Q: A loop glutamate sits beside a strand at the binding site of this target, a bacterial plasmid stabilization protein. The binder is a nanobody, numbered sequentially rather than by an antibody scheme.

Target: MNKFHVVLTDHAIADLKGIAKNLRDQIHQDLKTLECTPFPTGSLIKRLKGFRPPVYRLRSGDFRVLYHIGEETVTILSLIDRKELERAIKRLKI

Starting nanobody: EVQLVESGGGVVQPGGSLRLSCAASGSGIILLKAYWYRQAAGIERELIATITSRGRTKYVDSVKGRFTISRDNSENTMYLQMNSLRAEDTGLYYCAAPIRYGEFAVLYWGQGTLVTVSS

Predicted complex (target, then binder):
């Protein structure tokens, strides 16, 4: 069984600071699962298409955690509110 | 407080050598993986070398065969041996490392050390 070290980038830390504490605690628990199971299984983790190097997405409530899988590390790149995609779509249609 | 401190930069002639050091300070830390980046004036910072906790190394083509990354786990220090230096190697050299301090690791950066290759 592979174990990975979860690594927070400065960008990911800044994203977390913008999130309410109770939601940060939930996200923190979900990040812990990536130490052992960072690859796609079921609906919680997907590989995003069109990224090089590969980017994966973990669903954590209303948030999506974007990360990269390295040899020994899972590097958390950012956290995106699900509604940010909706806002971007609305801007394009206006 | 956790810090990464680079040293060993300086002025050297083409064809010369330098050895850069990157020391991690702080109690209870574990240095997982380490990186060297460089930044020439007006250019984005580029990754040039990596070393894993097990000692596996990778290099970009422009430095392969000339630079060697290594680590001393007893001192929480990593090194970049730079041989056959060229003018194009001039720049600010940064170390970076994910350091475990508690439950998760955090990516830390040094402040950089300047390398100037000129005749």
């Amino acid at each position: 069984m592979n174990k990975f070290h979860v690594v927070l980038t400065d960008h990911a830390i800044a994203d977390l600071k913008g999130i309410a504490k109770n939601l940060r605690d939930q996200i923190h628990q979900d990040l812990k699962t990536l130490e052992c199971t960072p690859f796609p299984t079921g609906s919680l983790i997907k590989r995003l298409k069109g990224f090089r190097p590969p980017v994966y997405r973990l669903r954590s409530g209303d948030f999506r955690v974007l990360y990269h899988i390295g040899e020994e590390t899972v590097t958390i790149l950012s956290l995106i509110d699900r509604k940010e995609l909706e806002r971007a779509i609305k801007r394009l249609k206006i | 407080e956790v810090q990464l401190v680079e040293s060993g930069g300086g002025v050297v002639q083409p064809g010369g050598s330098l050895r850069l050091s990157c020391a991690a300070s702080g109690s209870g830390i574990i240095l997982l993986k380490a990186y060297w980046y460089r930044q020439a004036a007006g250019i984005e910072r580029e990754l040039i070398a990596t070393i894993t906790s097990r000692g596996r190394t990778k290099y970009v083509d422009s430095v392969k065969g000339r630079f060697t990354i290594s680590r001393d786990n007893s001192e929480n220090t990593m090194y970049l041996q730079m041989n056959s230096l060229r003018a194009e190697d001039t720049g600010l050299y940064y170390c970076a490392a994910p350091i475990r301090y508690g439950e998760f690791a955090v990516l830390y950066w040094g402040q950089g050390t300047l390398v100037t290759v000129s005749s």

How is each swap judged?

A: Structures and outcomes alike come from computer predictions of the complex, not from measurements.

Q: In the nanobody's CDR3, V106 rests against target I13. What does V106→I do?

A: The modelled interaction gets stronger, and this candidate becomes the current lead. I106 meets the same helix residue, and its extra carbon probably fills the hydrophobic contact more fully.

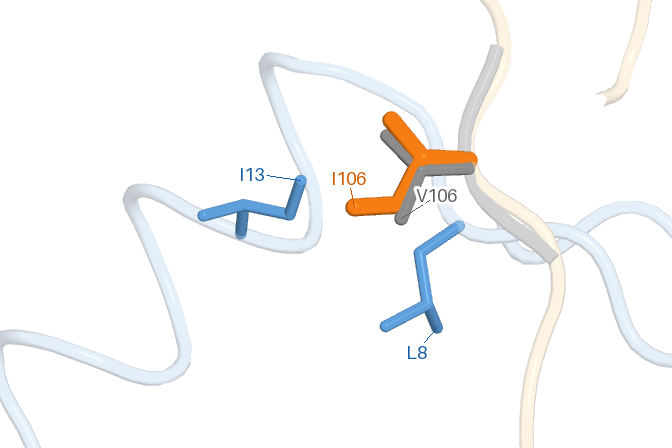
V106→I beside target L8 and I13, with the old side chain gray, the new one orange and target residues blue. Here and below, any dashes link polar atoms that lie close in one sampled model; the description keeps to bonds found in a majority of the models.

Q: P98, also in CDR3, touches V7 on the target's strand. What about P98→F?

A: It scores far below the current lead. The calculation cannot place the nanobody reliably, so there are no contacts to read. The large ring may not fit beside V7.

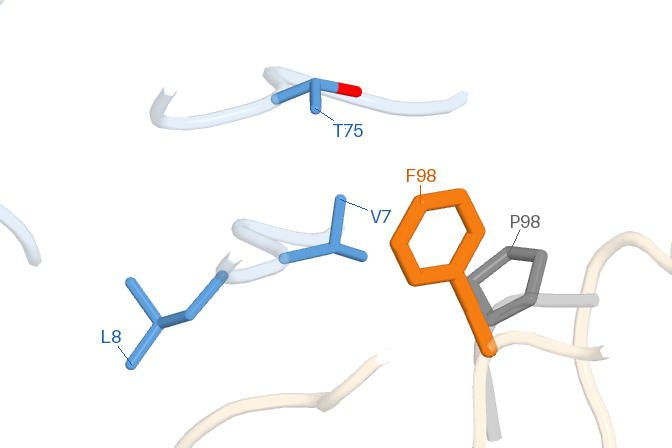
P98→F with target V7, L8 and T75.

Q: And I106→L, at the contact with target I13?

A: That makes a much poorer predicted binder, with no trustworthy binding arrangement. Leucine and isoleucine are the same size, so shape may matter: valine and isoleucine both branch next to the backbone, while leucine branches farther out.

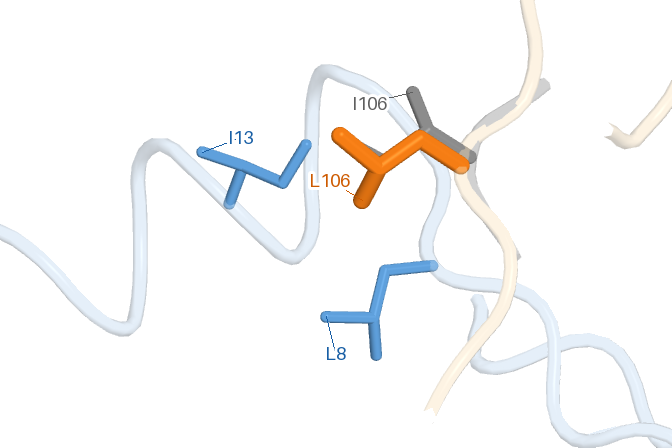
I106→L with target L8 and I13.

Q: F104 in CDR3 lies against target V6 and L8 on the strand and H28, L31 and K32 on a helix. How does F104→Y fare?

A: The calculation strongly disfavors it and yields no dependable complex. Tyrosine's hydroxyl is plausibly costly in this largely nonpolar pocket.

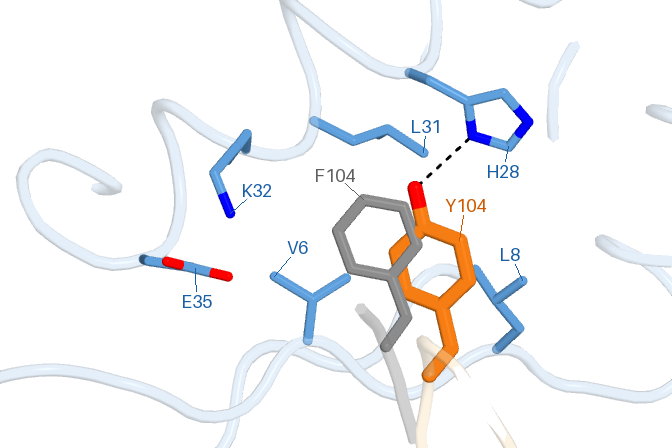
F104→Y with target V6, L8, H28, L31, K32 and E35.

Q: K33 in CDR1 leans on target T73. What happens with K33→T?

A: It scores above the current lead and is kept alongside I106. T33 sits against the target's loop glutamate E72 and hydrogen bonds to it through both backbone and side chain. A short hydroxyl-bearing residue seems better placed to meet that carboxylate than a long lysine, despite lysine's positive charge.

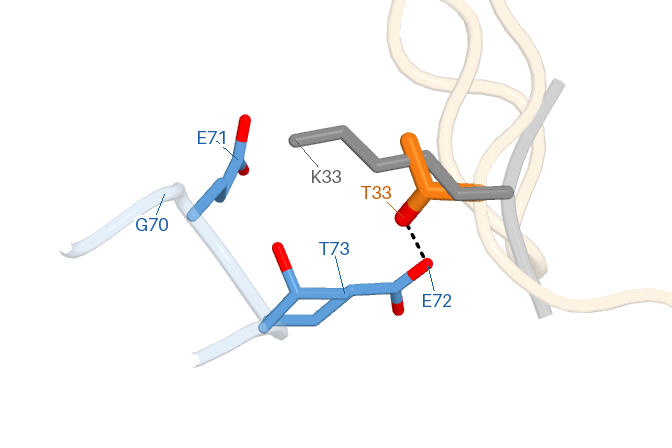
K33→T with target G70, E71, E72 and T73.

Q: T33→S removes a methyl group from that partner of target E72. What follows?

A: The predicted interaction is about the same, so threonine stays. Serine keeps the side-chain hydrogen bond to E72 without the backbone bond or the packing, which suggests that the hydroxyl is the important part.

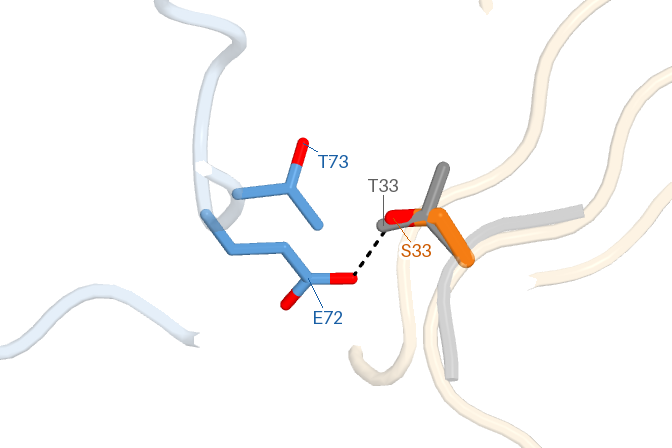
T33→S with target E72 and T73.

Q: S53 in CDR2 also bonds to target E72 through backbone and side chain. What about S53→K?

A: The modelled interaction gets weaker. Lysine retains only the backbone bond and forms no salt bridge. Opposite charge nearby apparently cannot replace a well-positioned hydroxyl.

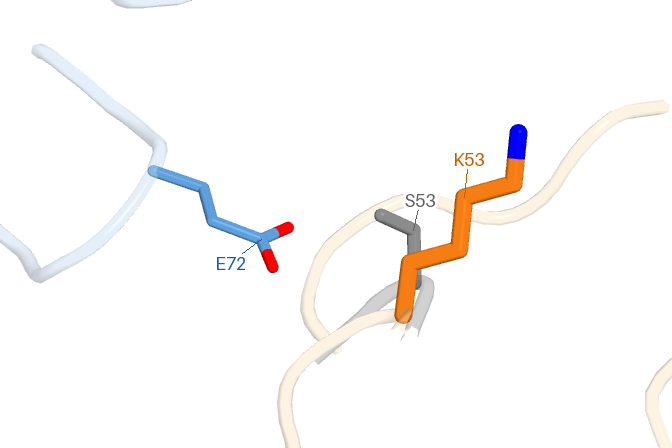
S53→K with target E72.

Q: What does P98→A do to the contact with target V7?

A: It gives a far better predicted binder, and A98 joins T33 and I106 in the current lead. Alanine still touches V7, so the contacts don't explain the gain. Removing proline's ring may relieve crowding or let the CDR3 backbone settle, and a tight space would also fit the phenylalanine result.

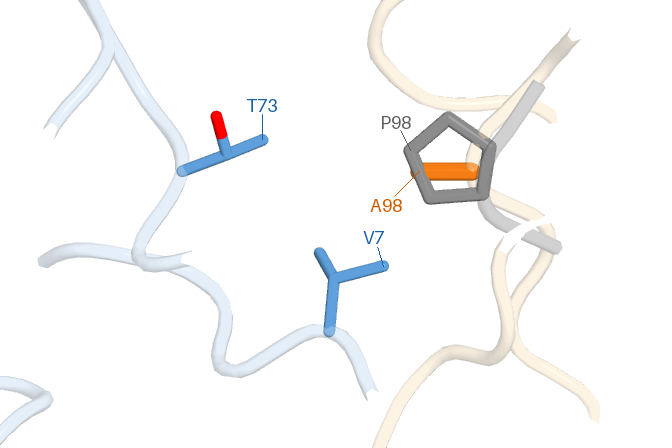
P98→A with target V7 and T73.

Q: With A98 in place, F104 still contacts target V6, L8, H28, L31 and K32. How does F104→Y do in this setting?

A: It scores below the current lead, though this time the contacts can be read. Tyrosine keeps V6, L8 and H28 and adds a hydrogen bond to H28, but loses L31 and K32. Accommodating the hydroxyl probably costs more packing than the bond repays.

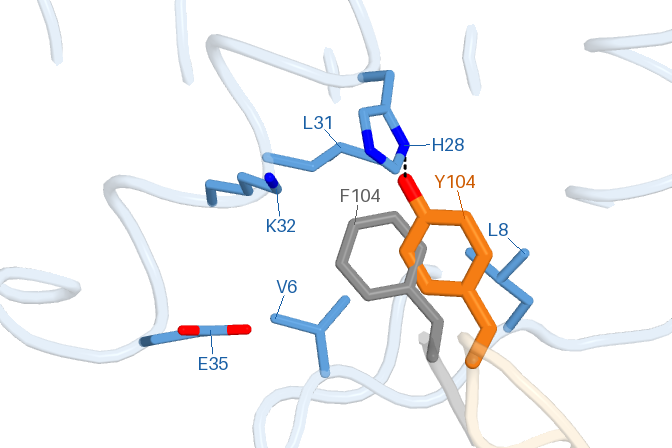
F104→Y in the A98 design, with target V6, L8, H28, L31, K32 and E35.

Q: R56 in CDR2 lies along target E71 and forms a salt bridge with it. What comes of R56→H?

A: The prediction hardly moves, and arginine is retained. Histidine still touches E71 and makes a hydrogen bond in place of the salt bridge, which appears to serve equally well.

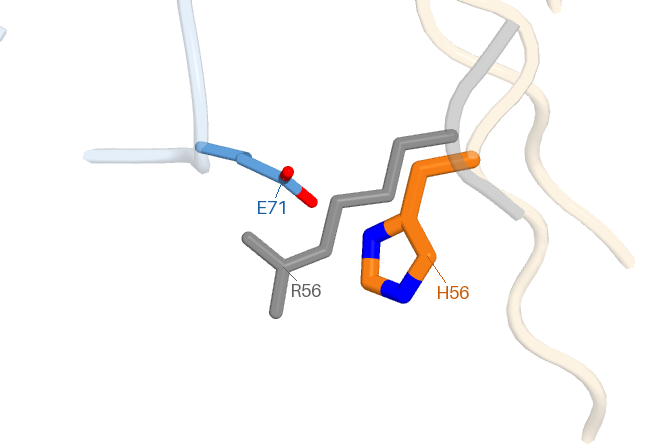
R56→H with target E71.

Q: And R56→S, which puts a much smaller residue at that salt bridge to target E71?

A: This candidate also scores about level, leaving the current lead unchanged. Serine hydrogen bonds to E71 without packing against it. The salt bridge seems to add little, perhaps because water competes for these charges.

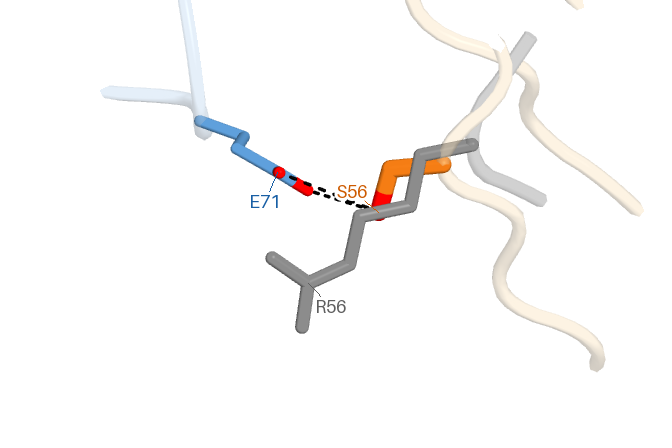
R56→S with target E71.

Q: T33 touches and hydrogen bonds to target E72. What does the longer polar side chain of T33→Q bring?

A: A poorer predicted binder. Glutamine keeps the backbone bond and lies against target E72 and T73, but the side-chain bond is gone. Its amide probably reaches too far to stand in for the hydroxyl.

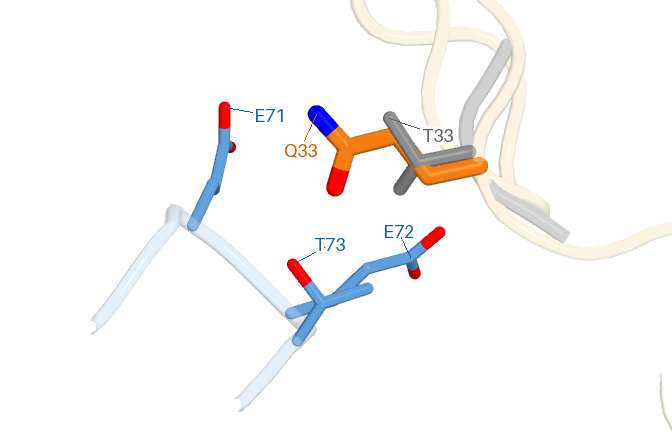
T33→Q with target E71, E72 and T73.

Q: T33→N offers a shorter amide where threonine bonds to target E72. How does it compare?

A: The calculation disfavors it relative to the current lead. Asparagine bonds to the backbone of target E71 instead and touches T73. Elsewhere, nanobody K58 gains a salt bridge with E71, while nanobody S53 loses its backbone bond to E72. New links to E71 apparently do not make up for those lost at E72.

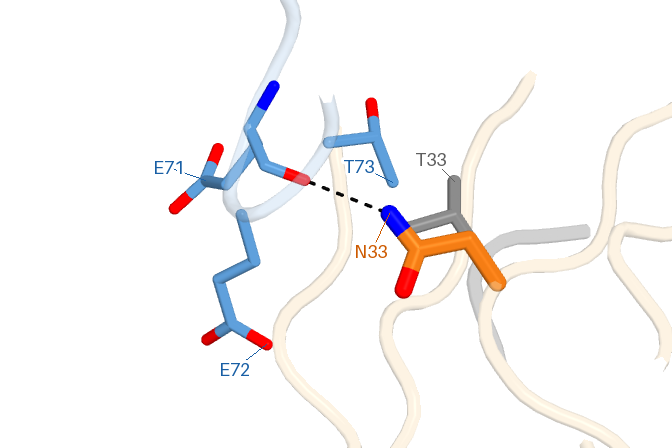
T33→N with target E71, E72 and T73.

Q: L107 in CDR3 pairs backbone to backbone with target L8 and touches T9. What about L107→D?

A: The modelled interaction gets far weaker, and the nanobody's placement becomes uncertain. Aspartate generally suits strands poorly, and its charge may be hard to bury, so it could disrupt the backbone pairing.

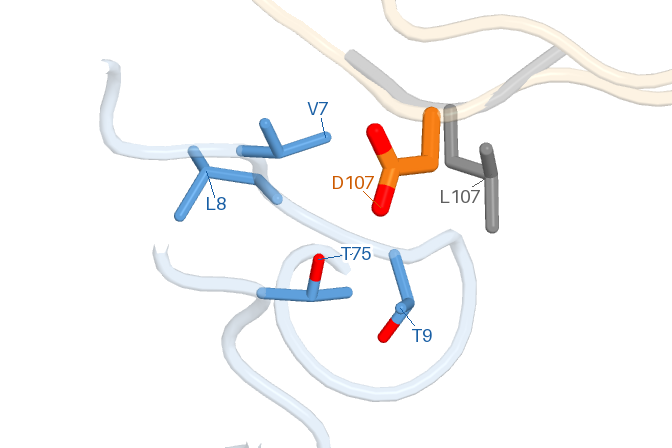
L107→D laid onto the earlier design's pose, with target V7, L8, T9 and T75.

Q: T33→I keeps threonine's branching at the contact with target E72 but is nonpolar. What is the result?

A: It scores below the current lead. Isoleucine touches target E72 and T73 with no hydrogen bond. Nanobody T52 also loses contact with target E71, and nanobody S53 loses its backbone bond to E72. As with the other swaps here, the missing hydroxyl is the likely cause.

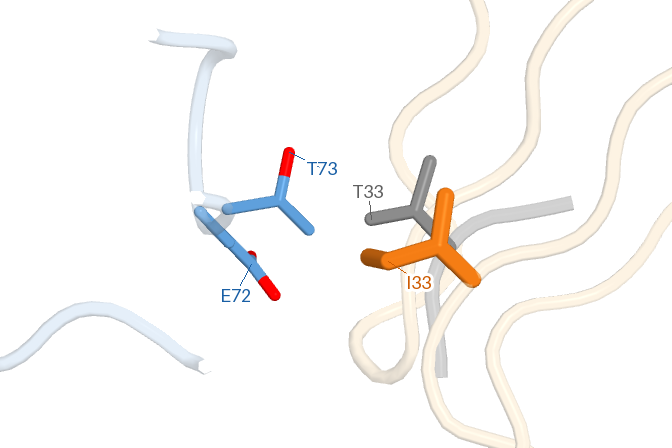
T33→I with target E72 and T73.

Q: F104→W enlarges the ring that meets target V6, L8, H28, L31 and K32. How does that fare?

A: The calculation shows no real preference, so phenylalanine stays. Tryptophan reaches the same residues, although nanobody L107 no longer touches target T9. The pocket seems to tolerate a bigger aromatic group provided it keeps contact with L31 and K32.

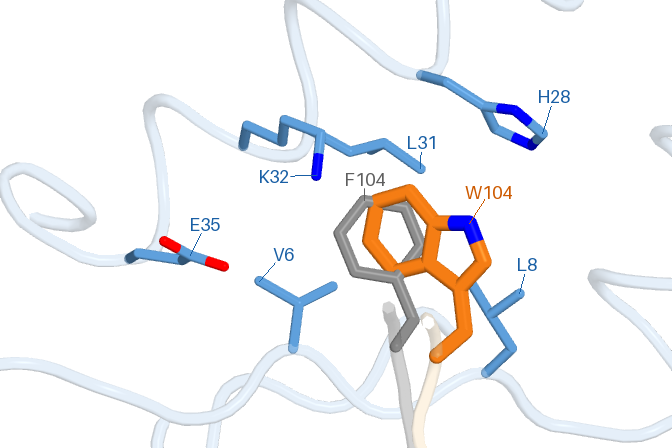
F104→W with target V6, L8, H28, L31, K32 and E35.

Q: Which candidate is best overall?

A: The one carrying K33→T/P98→A/V106→I. It is a far better predicted binder than the start, and its interface is modelled with confidence.

Final nanobody: EVQLVESGGGVVQPGGSLRLSCAASGSGIILLTAYWYRQAAGIERELIATITSRGRTKYVDSVKGRFTISRDNSENTMYLQMNSLRAEDTGLYYCAAAIRYGEFAILYWGQGTLVTVSS

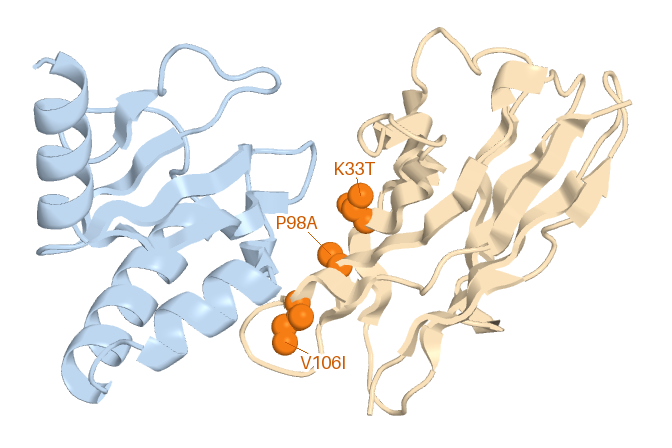
The whole final complex, with the target pale blue, the nanobody pale orange and the side chains of K33→T/P98→A/V106→I as orange spheres.

Q: What does this target want from a binder?

A: The predictions favor a CDR3 that runs along the target's strand, with the backbone of A105 bonded to target V6 and L8, and that of L107 to L8. Around this pairing, they favor phenylalanine or tryptophan at nanobody position 104, between strand and helix, isoleucine at 106 against target I13, and a small alanine at 98 against target V7.

At the target's acidic loop, they favor short hydroxyl-bearing side chains bonded to E72: threonine or serine at nanobody position 33, and serine at 53. Position 56 is more permissive, with arginine, histidine and serine all engaging target E71.

The calculation disfavors proline or phenylalanine at 98, tyrosine at 104, leucine at 106, aspartate at 107, and giving up the hydroxyl at 33 or 53, even for a positive charge.